Mutating an antibody Fv against an HTH cro/C1-type domain-containing protein

The target was an HTH cro/C1-type domain-containing protein: MTVLPNIHPGEILLEEFLEPMGISQNALARATDVPPRRINEIVLGKRGITADTAVRLAAALGTTERFWLGLQADYELEQAHRALGDLPSRIKRLAA

The starting Fv, with VH and VL each numbered sequentially, was: VH: EVQLVQSGAEVKKPGSSVKVSCKASGGSLSGYDISWVRQAPGQGLEWMGGISSIFGGINYAQKFQGRVTITADESTSTAYMELSSLRSEDTAVYYCARGQGEYDDIDIWGQGTLVTVSS VL: NFMLTQPHSVSESPGKTVTISCTRSSGKIRSRGVYWYQQRPGSAPTTVIYRADERASGVPDRFSGSIDSSSNSASLTISGLKTEDEADYYCQSYDFRNQAWVFGGGTKLTVL

Predicted structure:
């Protein structure tokens, strides 16, 4: 069985926003006033989206800030579940 | 287990509004995506809008923008969809669905609510 | 906006294998962003495949899902067909730009 890759927010940024809108990574970096390397590392899946970056991307791309943070949170939860396996199902609930 | 129980069938006149409820029995709506999907007779599934837990907020399909309002009451674990300015082509079965909010939850669909719009 | 295209109908004999395609019209198909629903006449849909290839609880292992990035499509494969598999099948994906669900047009599976 082939394990399907987790969806990094950078994949969404590149393939659902930048490419369809005809916006280069350098243009986005200029619009958001960040070093181009930050945008490139996010797109390559090597850097996560922080709150600072989410605010900048939302302003530049016309999304909510929570859109980018939500993508990041979903990515991190999926990564954690893959690493933990069935451990969460074995943890006993503490409160009734 | 958790079930989504929807309000009963309704017959409406053109130009009026309908409000369909969707109650989570044996569970919660909090922390989950909630979607409303309709199906006209003999047709496919059509997304109307929903509440996103992961992105926050409520989104509507462009076709229904301005006519549909989706709300939720956490204290009663009930979501609502209101569709206004009804037309005969709004005759359909309306479903609510609780989407995946966490890794180990599965989608749960309500039983559907038939809304008939006739003069 | 993108569309998801499914064949209108497919048919196959009991015991055989059928594959239902779901092709995304623009932009790349999401590797873990495709869901499959089964709907029998008069019933609500039920989820059979999550995130492209994960079976819902209680779904037989003869149901499987896959992604083919080269054809920009997802597939639902049902092996060992049974008459109870006769239903409408819908694929669904998420439109991130519009924050909206997109359903395929549906495929009627007939088991002859």
């Amino acid at each position: 069985m082939t394990v399907l890759p987790n969806i990094h927010p950078g994949e969404i940024l590149l393939e659902e926003f930048l490419e369809p809108m005809g916006i280069s990574q350098n243009a986005l970096a200029r619009a958001t006033d960040v070093p181009p390397r930050r945008i490139n590392e996010i797109v390559l899946g090597k850097r996560g989206i922080t709150a600072d970056t989410a605010v900048r991307l939302a302003a530049a791309l016309g999304t909510t800030e929570r859109f980018w943070l939500g993508l990041q949170a979903d990515y991190e939860l999926e990564q954690a579940h893959r690493a933990l396996g069935d451990l969460p199902s074995r943890i006993k609930r503490l409160a009734a | 287990e958790v079930q989504l129980v929807q309000s009963g069938a309704e017959v409406k006149k053109p130009g009026s509004s309908v409000k369909v409820s969707c109650k989570a029995s044996g569970g919660s709506l909090s922390g989950y995506d909630i979607s409303w999907v309709r199906q006209a007779p003999g047709q496919g599934l059509e997304w109307m809008g929903g509440i996103s837990s992961i992105f926050g907020g409520i989104n509507y399909a462009q076709k229904f923008q301005g006519r549909v309002t989706i709300t939720a009451d956490e204290s009663t674990s009930t979501a609502y969809m209101e569709l206004s300015s009804l037309r005969s082509e709004d005759t359909a079965v309306y479903y609510c669905a609780r989407g995946q909010g966490e890794y180990d939850d599965i989608d749960i669909w309500g039983q559907g609510t038939l809304v008939t719009v006739s003069s | 906006n993108f569309m998801l295209t499914q064949p209108h109908s497919v048919s196959e004999s009991p015991g055989k294998t059928v594959t239902i395609s779901c092709t995304r019209s623009s932009g790349k198909i999401r590797s873990r962003g495709v869901y499959w629903y089964q709907q029998r006449p008069g019933s609500a849909p039920t989820t059979v495949i999550y995130r492209a290839d994960e079976r819902a609880s209680g779904v037989p292992d003869r149901f499987s899902g896959s992604i083919d990035s080269s054809s920009n499509s997802a597939s639902l494969t049902i092996s060992g067909l049974k008459t109870e598999d006769e239903a409408d099948y819908y694929c669904q994906s998420y439109d991130f730009r519009n924050q909206a669900w997109v359903f395929g047009g549906g495929t009627k599976l007939t088991v002859l």

All structures and effects on binding came from a prediction model's view of the interface, and none was measured.

1. Mutating VH Tyr103 to Lys left predicted binding unchanged. In CDR-H3, the tyrosine had rested against target Glu78 and His81, whereas the lysine found no lasting partner. The ring's contacts therefore seemed dispensable, and the starting design remained the parent.

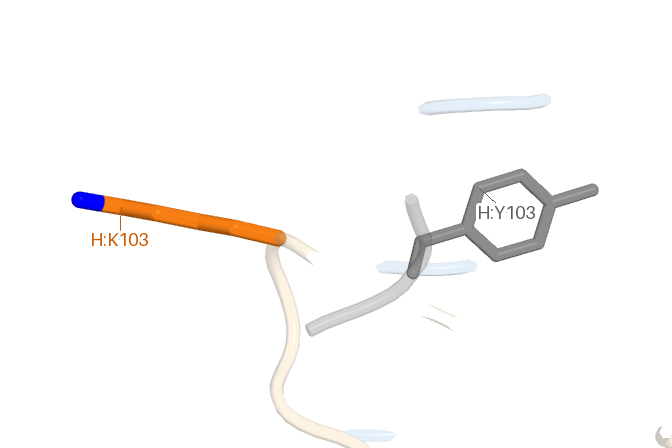
VH Tyr103 to Lys, with the old side chain gray and the new one orange; target residues, blue in close-ups, were too distant to draw. Each close-up shows one of several predicted models, with close polar atoms joined by dashes; the discussion ignores those that don't recur across predictions.

2. Together, VH Tyr103 to Gly, VL Arg30 to Trp and VL Arg32 to Gln ranked far lower. Both arginines lay in CDR-L1, where Arg30 had formed salt bridges with target Glu11, Glu15 and Glu16, and Arg32 with target Glu78. Removing positive charges from this acidic surface was a plausible cause, but the design had no reliable pose and no single mutation could be blamed.

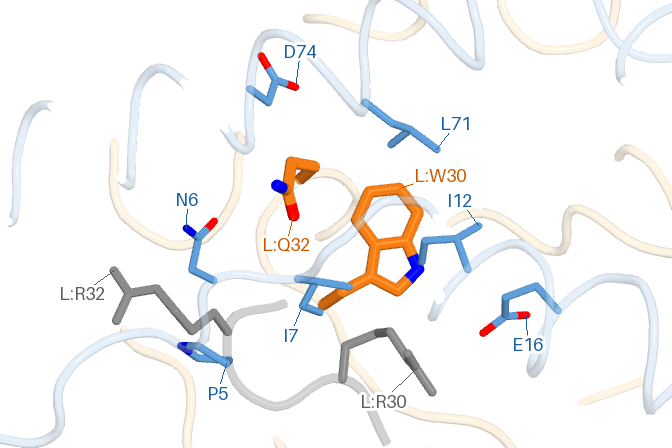
VL Arg30 to Trp and Arg32 to Gln, with target residues including Ile7, Glu16 and Asp74.

3. Predicted binding was also sharply reduced by VL Ser31 to Ile, Arg32 to Phe and Arg97 to Lys.

Ser31 had brushed the target's Leu4 to Ile7 loop, Arg32 had packed along it, and Arg97 in CDR-L3 had lain against target Glu16, Phe17 and Met21. The new complex was too uncertain to interpret, though it shared the loss of VL Arg32 with design 2.

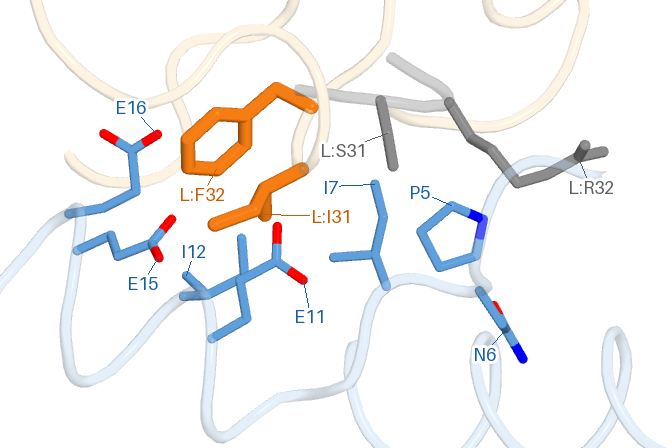
VL Ser31 to Ile and Arg32 to Phe, overlaid on the parent's pose near target Pro5, Asn6 and Ile7.

4. VL Arg32 to Trp, made alone, was predicted to be severely damaging. Arginine had combined packing along the target loop with a salt bridge to target Glu78, and with tryptophan no dependable pose emerged. A rigid, bulky ring probably fitted poorly where a flexible, charged chain had lain.

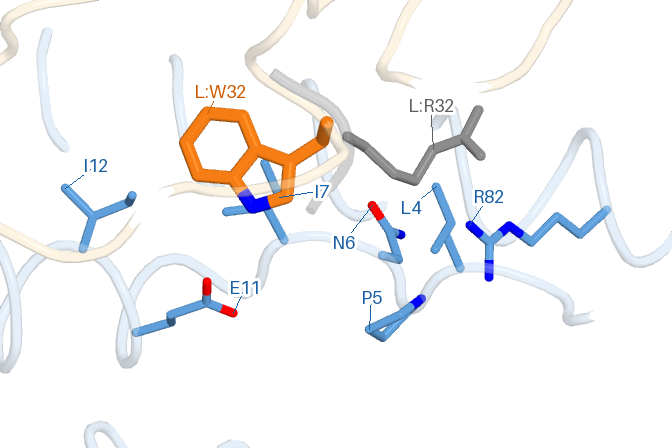
VL Arg32 to Trp, overlaid on the parent's pose with target Leu4 through Ile7, Glu11, Ile12 and Arg82.

5. VL Lys28 to Arg was expected to enhance affinity, and this design became the parent. The CDR-L1 lysine had paired with target Glu15, while arginine bridged both Glu11 and Glu15, a helical turn apart. Its broad guanidinium group may have helped it span them. Nearby, VL Arg30 gained packing against target Ile12, although VH Glu102 now sat near the like-charged target Asp74.

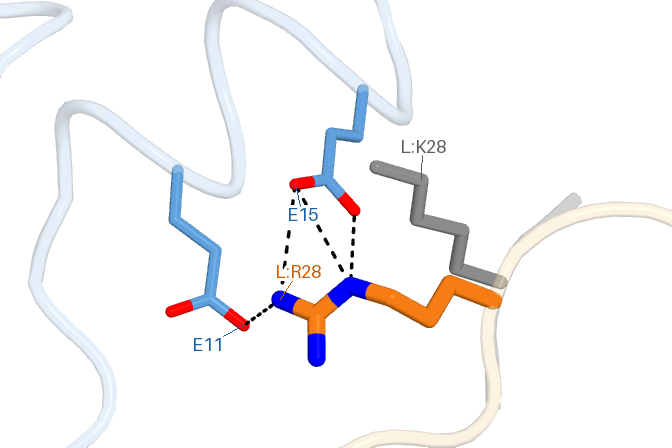
VL Lys28 to Arg, with target Glu11 and Glu15.

6. With VL Arg32 to Asn, predicted affinity was lower. In this parent, arginine had formed salt bridges with target Asp74 and Glu78 and touched Asn6 and Ile7; asparagine kept only the Ile7 contact. VL Ser31 also lost its hydrogen bond to the backbone of target Pro5. These losses apparently outweighed new contacts made by VH Phe55 and Tyr103.

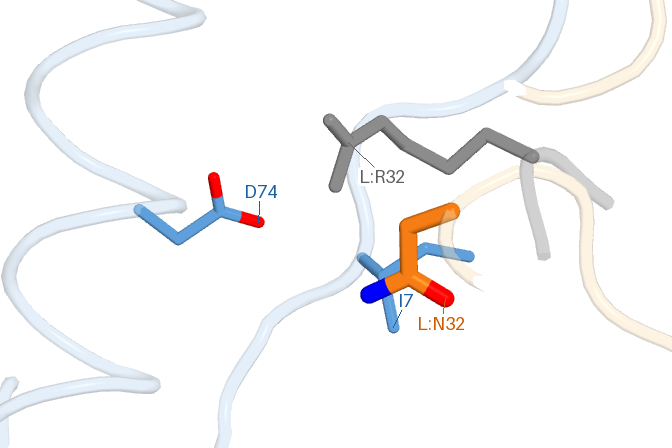
VL Arg32 to Asn, with target Ile7 and Asp74.

7. Combining VH Ile54 to Phe, VH Glu102 to Gly and VL Arg30 to Tyr improved predicted binding, and all three were carried forward. Phe54 in CDR-H2 still touched target Gly70 but no longer Asp74, and Gly102 removed a negative charge near that aspartate. Tyr30 gave up arginine's salt bridges, yet hydrogen-bonded to target Glu15 and Glu16 and preserved packing against Ile7, Ile12 and Glu16. VH Phe55 and Tyr103 gained hydrogen bonds to target Thr64 and Asp74, respectively. Relief of repulsion and the new hydrogen bonds could both have helped, but the mutations were not tested separately.

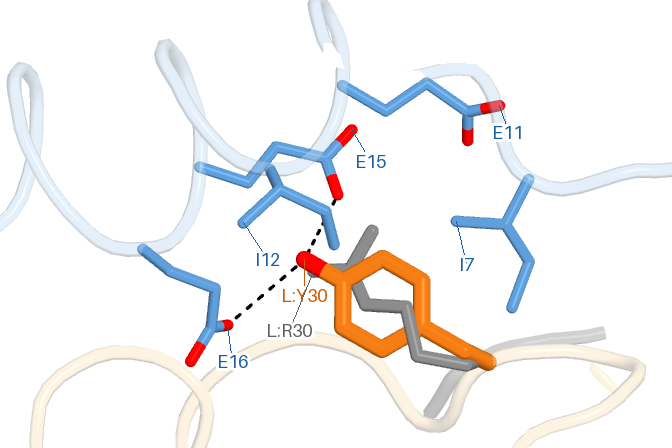
VL Arg30 to Tyr, with target Ile7, Glu11, Ile12, Glu15 and Glu16.

8. VH Tyr103 to Leu was predicted to be tolerated, without a gain that would replace the parent. Tyrosine had contacted target Ile7, Leu71 and Asp74, hydrogen-bonding to the last, while leucine only grazed Asp74. As in design 1, a well-connected ring seemed to contribute less than its contacts suggested.

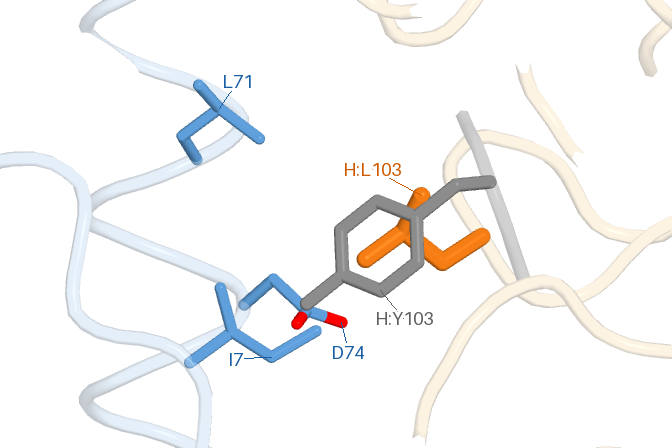
VH Tyr103 to Leu, with target Ile7, Leu71 and Asp74.

9. The design carrying VH Phe55 to Ile, VH Gly56 to Ser and VL Phe96 to Asn ranked far below the parent. The phenylalanines, from CDR-H2 and CDR-L3, had converged on target Phe67 and Leu71, while Gly56 had lightly touched target Thr64 and Arg66. The mutant could not be placed with confidence. Stripping both rings from a hydrophobic patch was a likely explanation, although the serine might also have contributed.

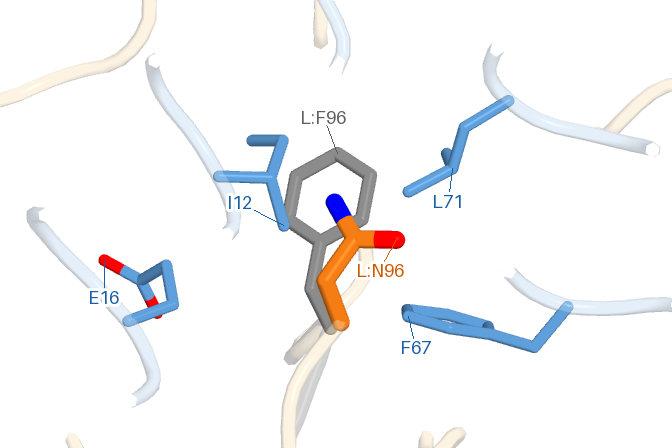
VL Phe96 to Asn, overlaid on the parent's pose with target Ile12, Glu16, Phe67 and Leu71.

10. After VH Tyr103 to Leu, VH Asp105 to Glu and VL Phe96 to Tyr, predicted binding was unchanged and the parent was kept. Tyr96 reproduced phenylalanine's packing against target Ile12, Glu16, Phe67 and Leu71, suggesting that either ring suited this site. Leu103 again only skimmed target Asp74, and neither acid at VH 105 engaged the target steadily. VL Ser31 lost its hold on target Pro5 without an evident net cost.

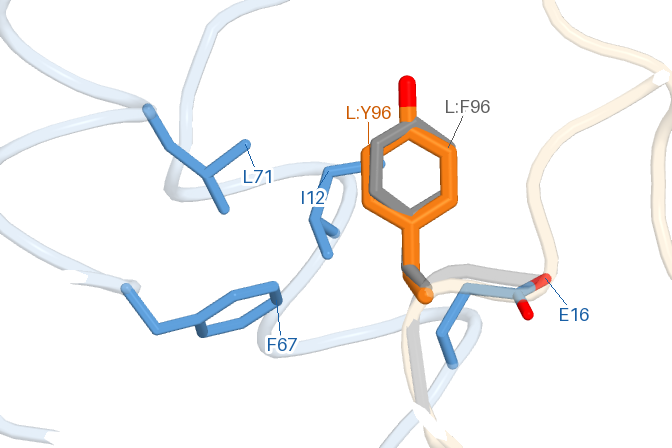
VL Phe96 to Tyr, with target Ile12, Glu16, Phe67 and Leu71.

11. VH Gly99 to Leu was expected to reduce affinity. Neither residue made a stable target contact, so direct interactions did not explain the result. VH Tyr103 moved from target Ile7 and Leu71 toward His81 and lost its hydrogen bond to Asp74, hinting that the added bulk reshaped CDR-H3.

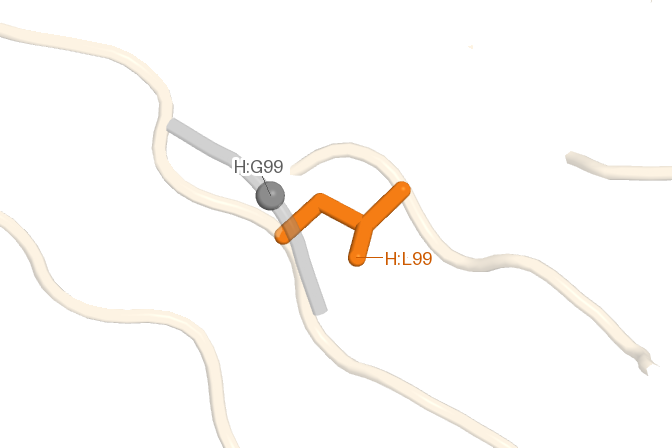
VH Gly99 to Leu, with no target residue near enough to draw.

12. Changing VL Ser31 to Gly lowered predicted affinity. Serine had packed against target Leu4 and Pro5 and hydrogen-bonded to the Pro5 backbone, whereas glycine made only glancing contact with Pro5 and Ile7. Because design 10 had tolerated losing that bond, a looser CDR-L1 may also have mattered. VL Tyr30 and Arg32 picked up new partners, and VH Tyr103 lost packing.

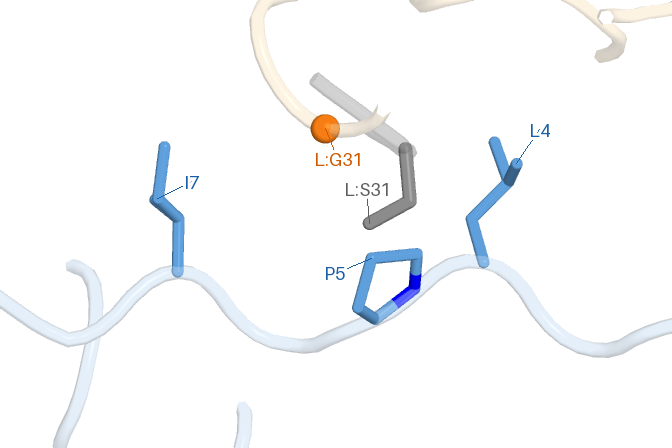
VL Ser31 to Gly, with target Leu4, Pro5 and Ile7.

13. VH Phe55 to Ala, VH Tyr103 to Lys and VL Arg32 to His were jointly predicted to be very damaging. The pose shifted, and Ala55 touched target Arg66 in place of the Phe67, Gly70 and Leu71 patch. His32 kept contact with target Ile7 but lacked the salt bridges to Asp74 and Glu78, and Lys103 had no steady partner. Since that lysine had been tolerated in design 1, the other two mutations were the likelier causes.

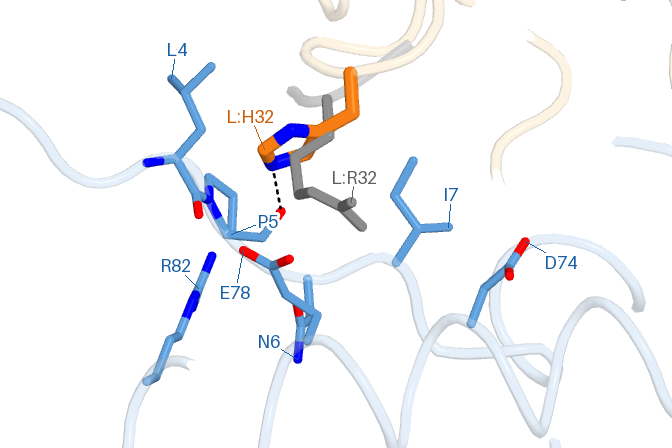
VL Arg32 to His, with target Leu4 through Ile7, Asp74, Glu78 and Arg82.

14. The combination of VH Tyr103 to Leu, VL Arg32 to Asn and VL Glu54 to Arg ranked higher and became the parent. Leu103 made little contact. Asn32 retained only target Ile7, giving up the salt bridges to target Asp74 and Glu78 but also removing a positive charge near target Arg82. CDR-L2 took over those acids: Arg54, replacing a glutamate with no stable contact, paired with Glu78, and VL Arg51 gained a bridge to Asp74. This handover may explain why asparagine, unfavorable in design 6, was now accommodated, although Arg54 was never tested alone.

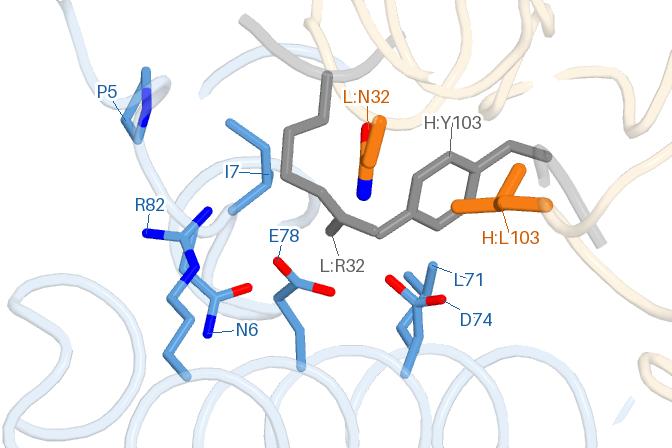
VL Arg32 to Asn and VH Tyr103 to Leu, with target residues including Ile7, Asp74, Glu78 and Arg82.

15. VH Leu103 to Gly reduced predicted binding. A faint contact with target Asp74 disappeared, and VL Arg54 came near the like-charged target Arg82. Lysine had earlier been tolerated at VH 103 without steady contacts, so glycine's backbone flexibility seemed a better explanation than lost packing.

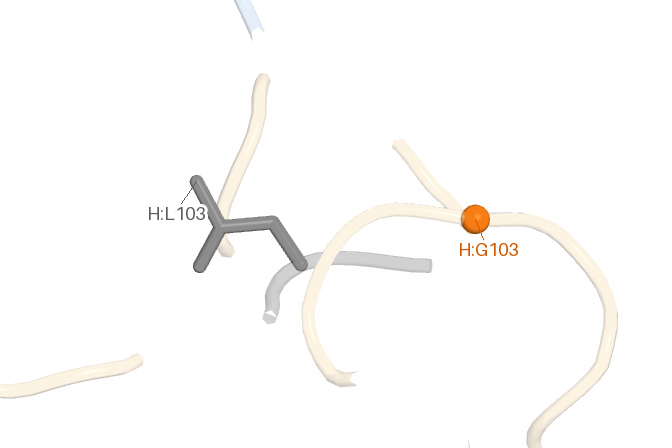
VH Leu103 to Gly, with no target residue within drawing distance.

16. Reverting VL Arg28 to Lys left predicted affinity about the same, so the parent kept arginine. Lysine now bridged both target Glu11 and Glu15, and VL Tyr30 added packing against Glu11. Set beside design 5, this suggested that reaching both glutamates mattered more than which basic residue did so.

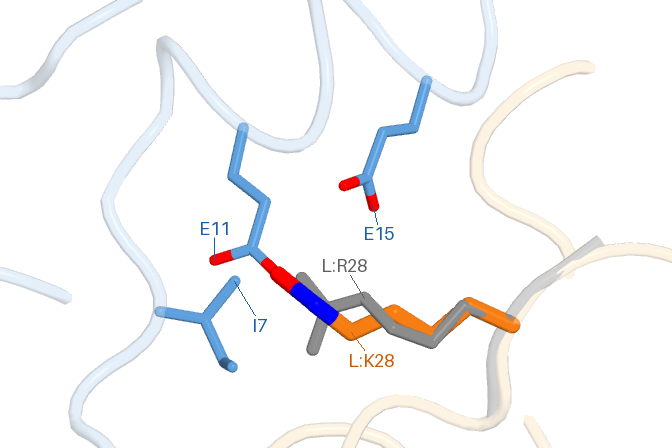
VL Arg28 to Lys, with target Ile7, Glu11 and Glu15.

Design 14 was the best overall and ranked far above the start in predicted binding. It carried VH Ile54 to Phe, Glu102 to Gly and Tyr103 to Leu, together with VL Lys28 to Arg, Arg30 to Tyr, Arg32 to Asn and Glu54 to Arg.

Its sequence was: VH: EVQLVQSGAEVKKPGSSVKVSCKASGGSLSGYDISWVRQAPGQGLEWMGGISSFFGGINYAQKFQGRVTITADESTSTAYMELSSLRSEDTAVYYCARGQGGLDDIDIWGQGTLVTVSS VL: NFMLTQPHSVSESPGKTVTISCTRSSGRIYSNGVYWYQQRPGSAPTTVIYRADRRASGVPDRFSGSIDSSSNSASLTISGLKTEDEADYYCQSYDFRNQAWVFGGGTKLTVL

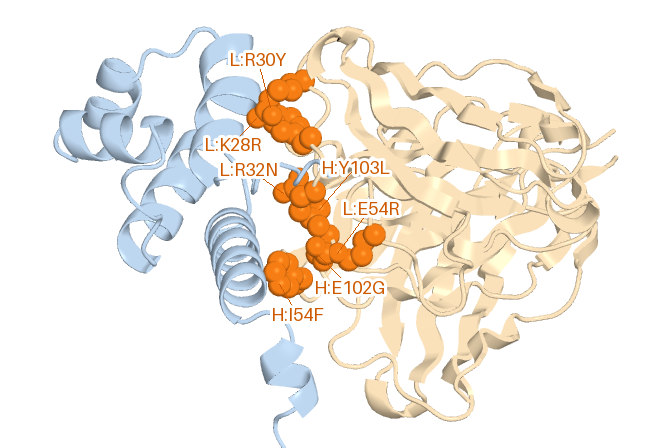
The final complex, with the target pale blue, the Fv pale orange and the side chains that differ from the start as orange spheres.

Against this target, the predictions favored an aromatic core flanked by positive charges. The core was Phe at VH 55 and Phe or Tyr at VL 96, covering target Phe67 and Leu71. On one side, target Glu11, Glu15 and Glu16 were met by VL Arg24, a basic residue at VL 28 and the hydrogen bonds of VL Tyr30. On the other, target Asp74 and Glu78 were best paired with arginine, supplied either from VL 32 or from VL 51 and 54. Serine was preferred at VL 31, against the target's Leu4 and Pro5, while VH 103 accepted Tyr, Leu or Lys.

The predictions argued against a bulky ring at VL 32, leucine at VH 99, and glycine at VL 31 or VH 103. More tentatively, they disfavored removing the core rings, placing acidic side chains near target Asp74 and Glu78, or giving up the salt bridges to that pair without replacing them.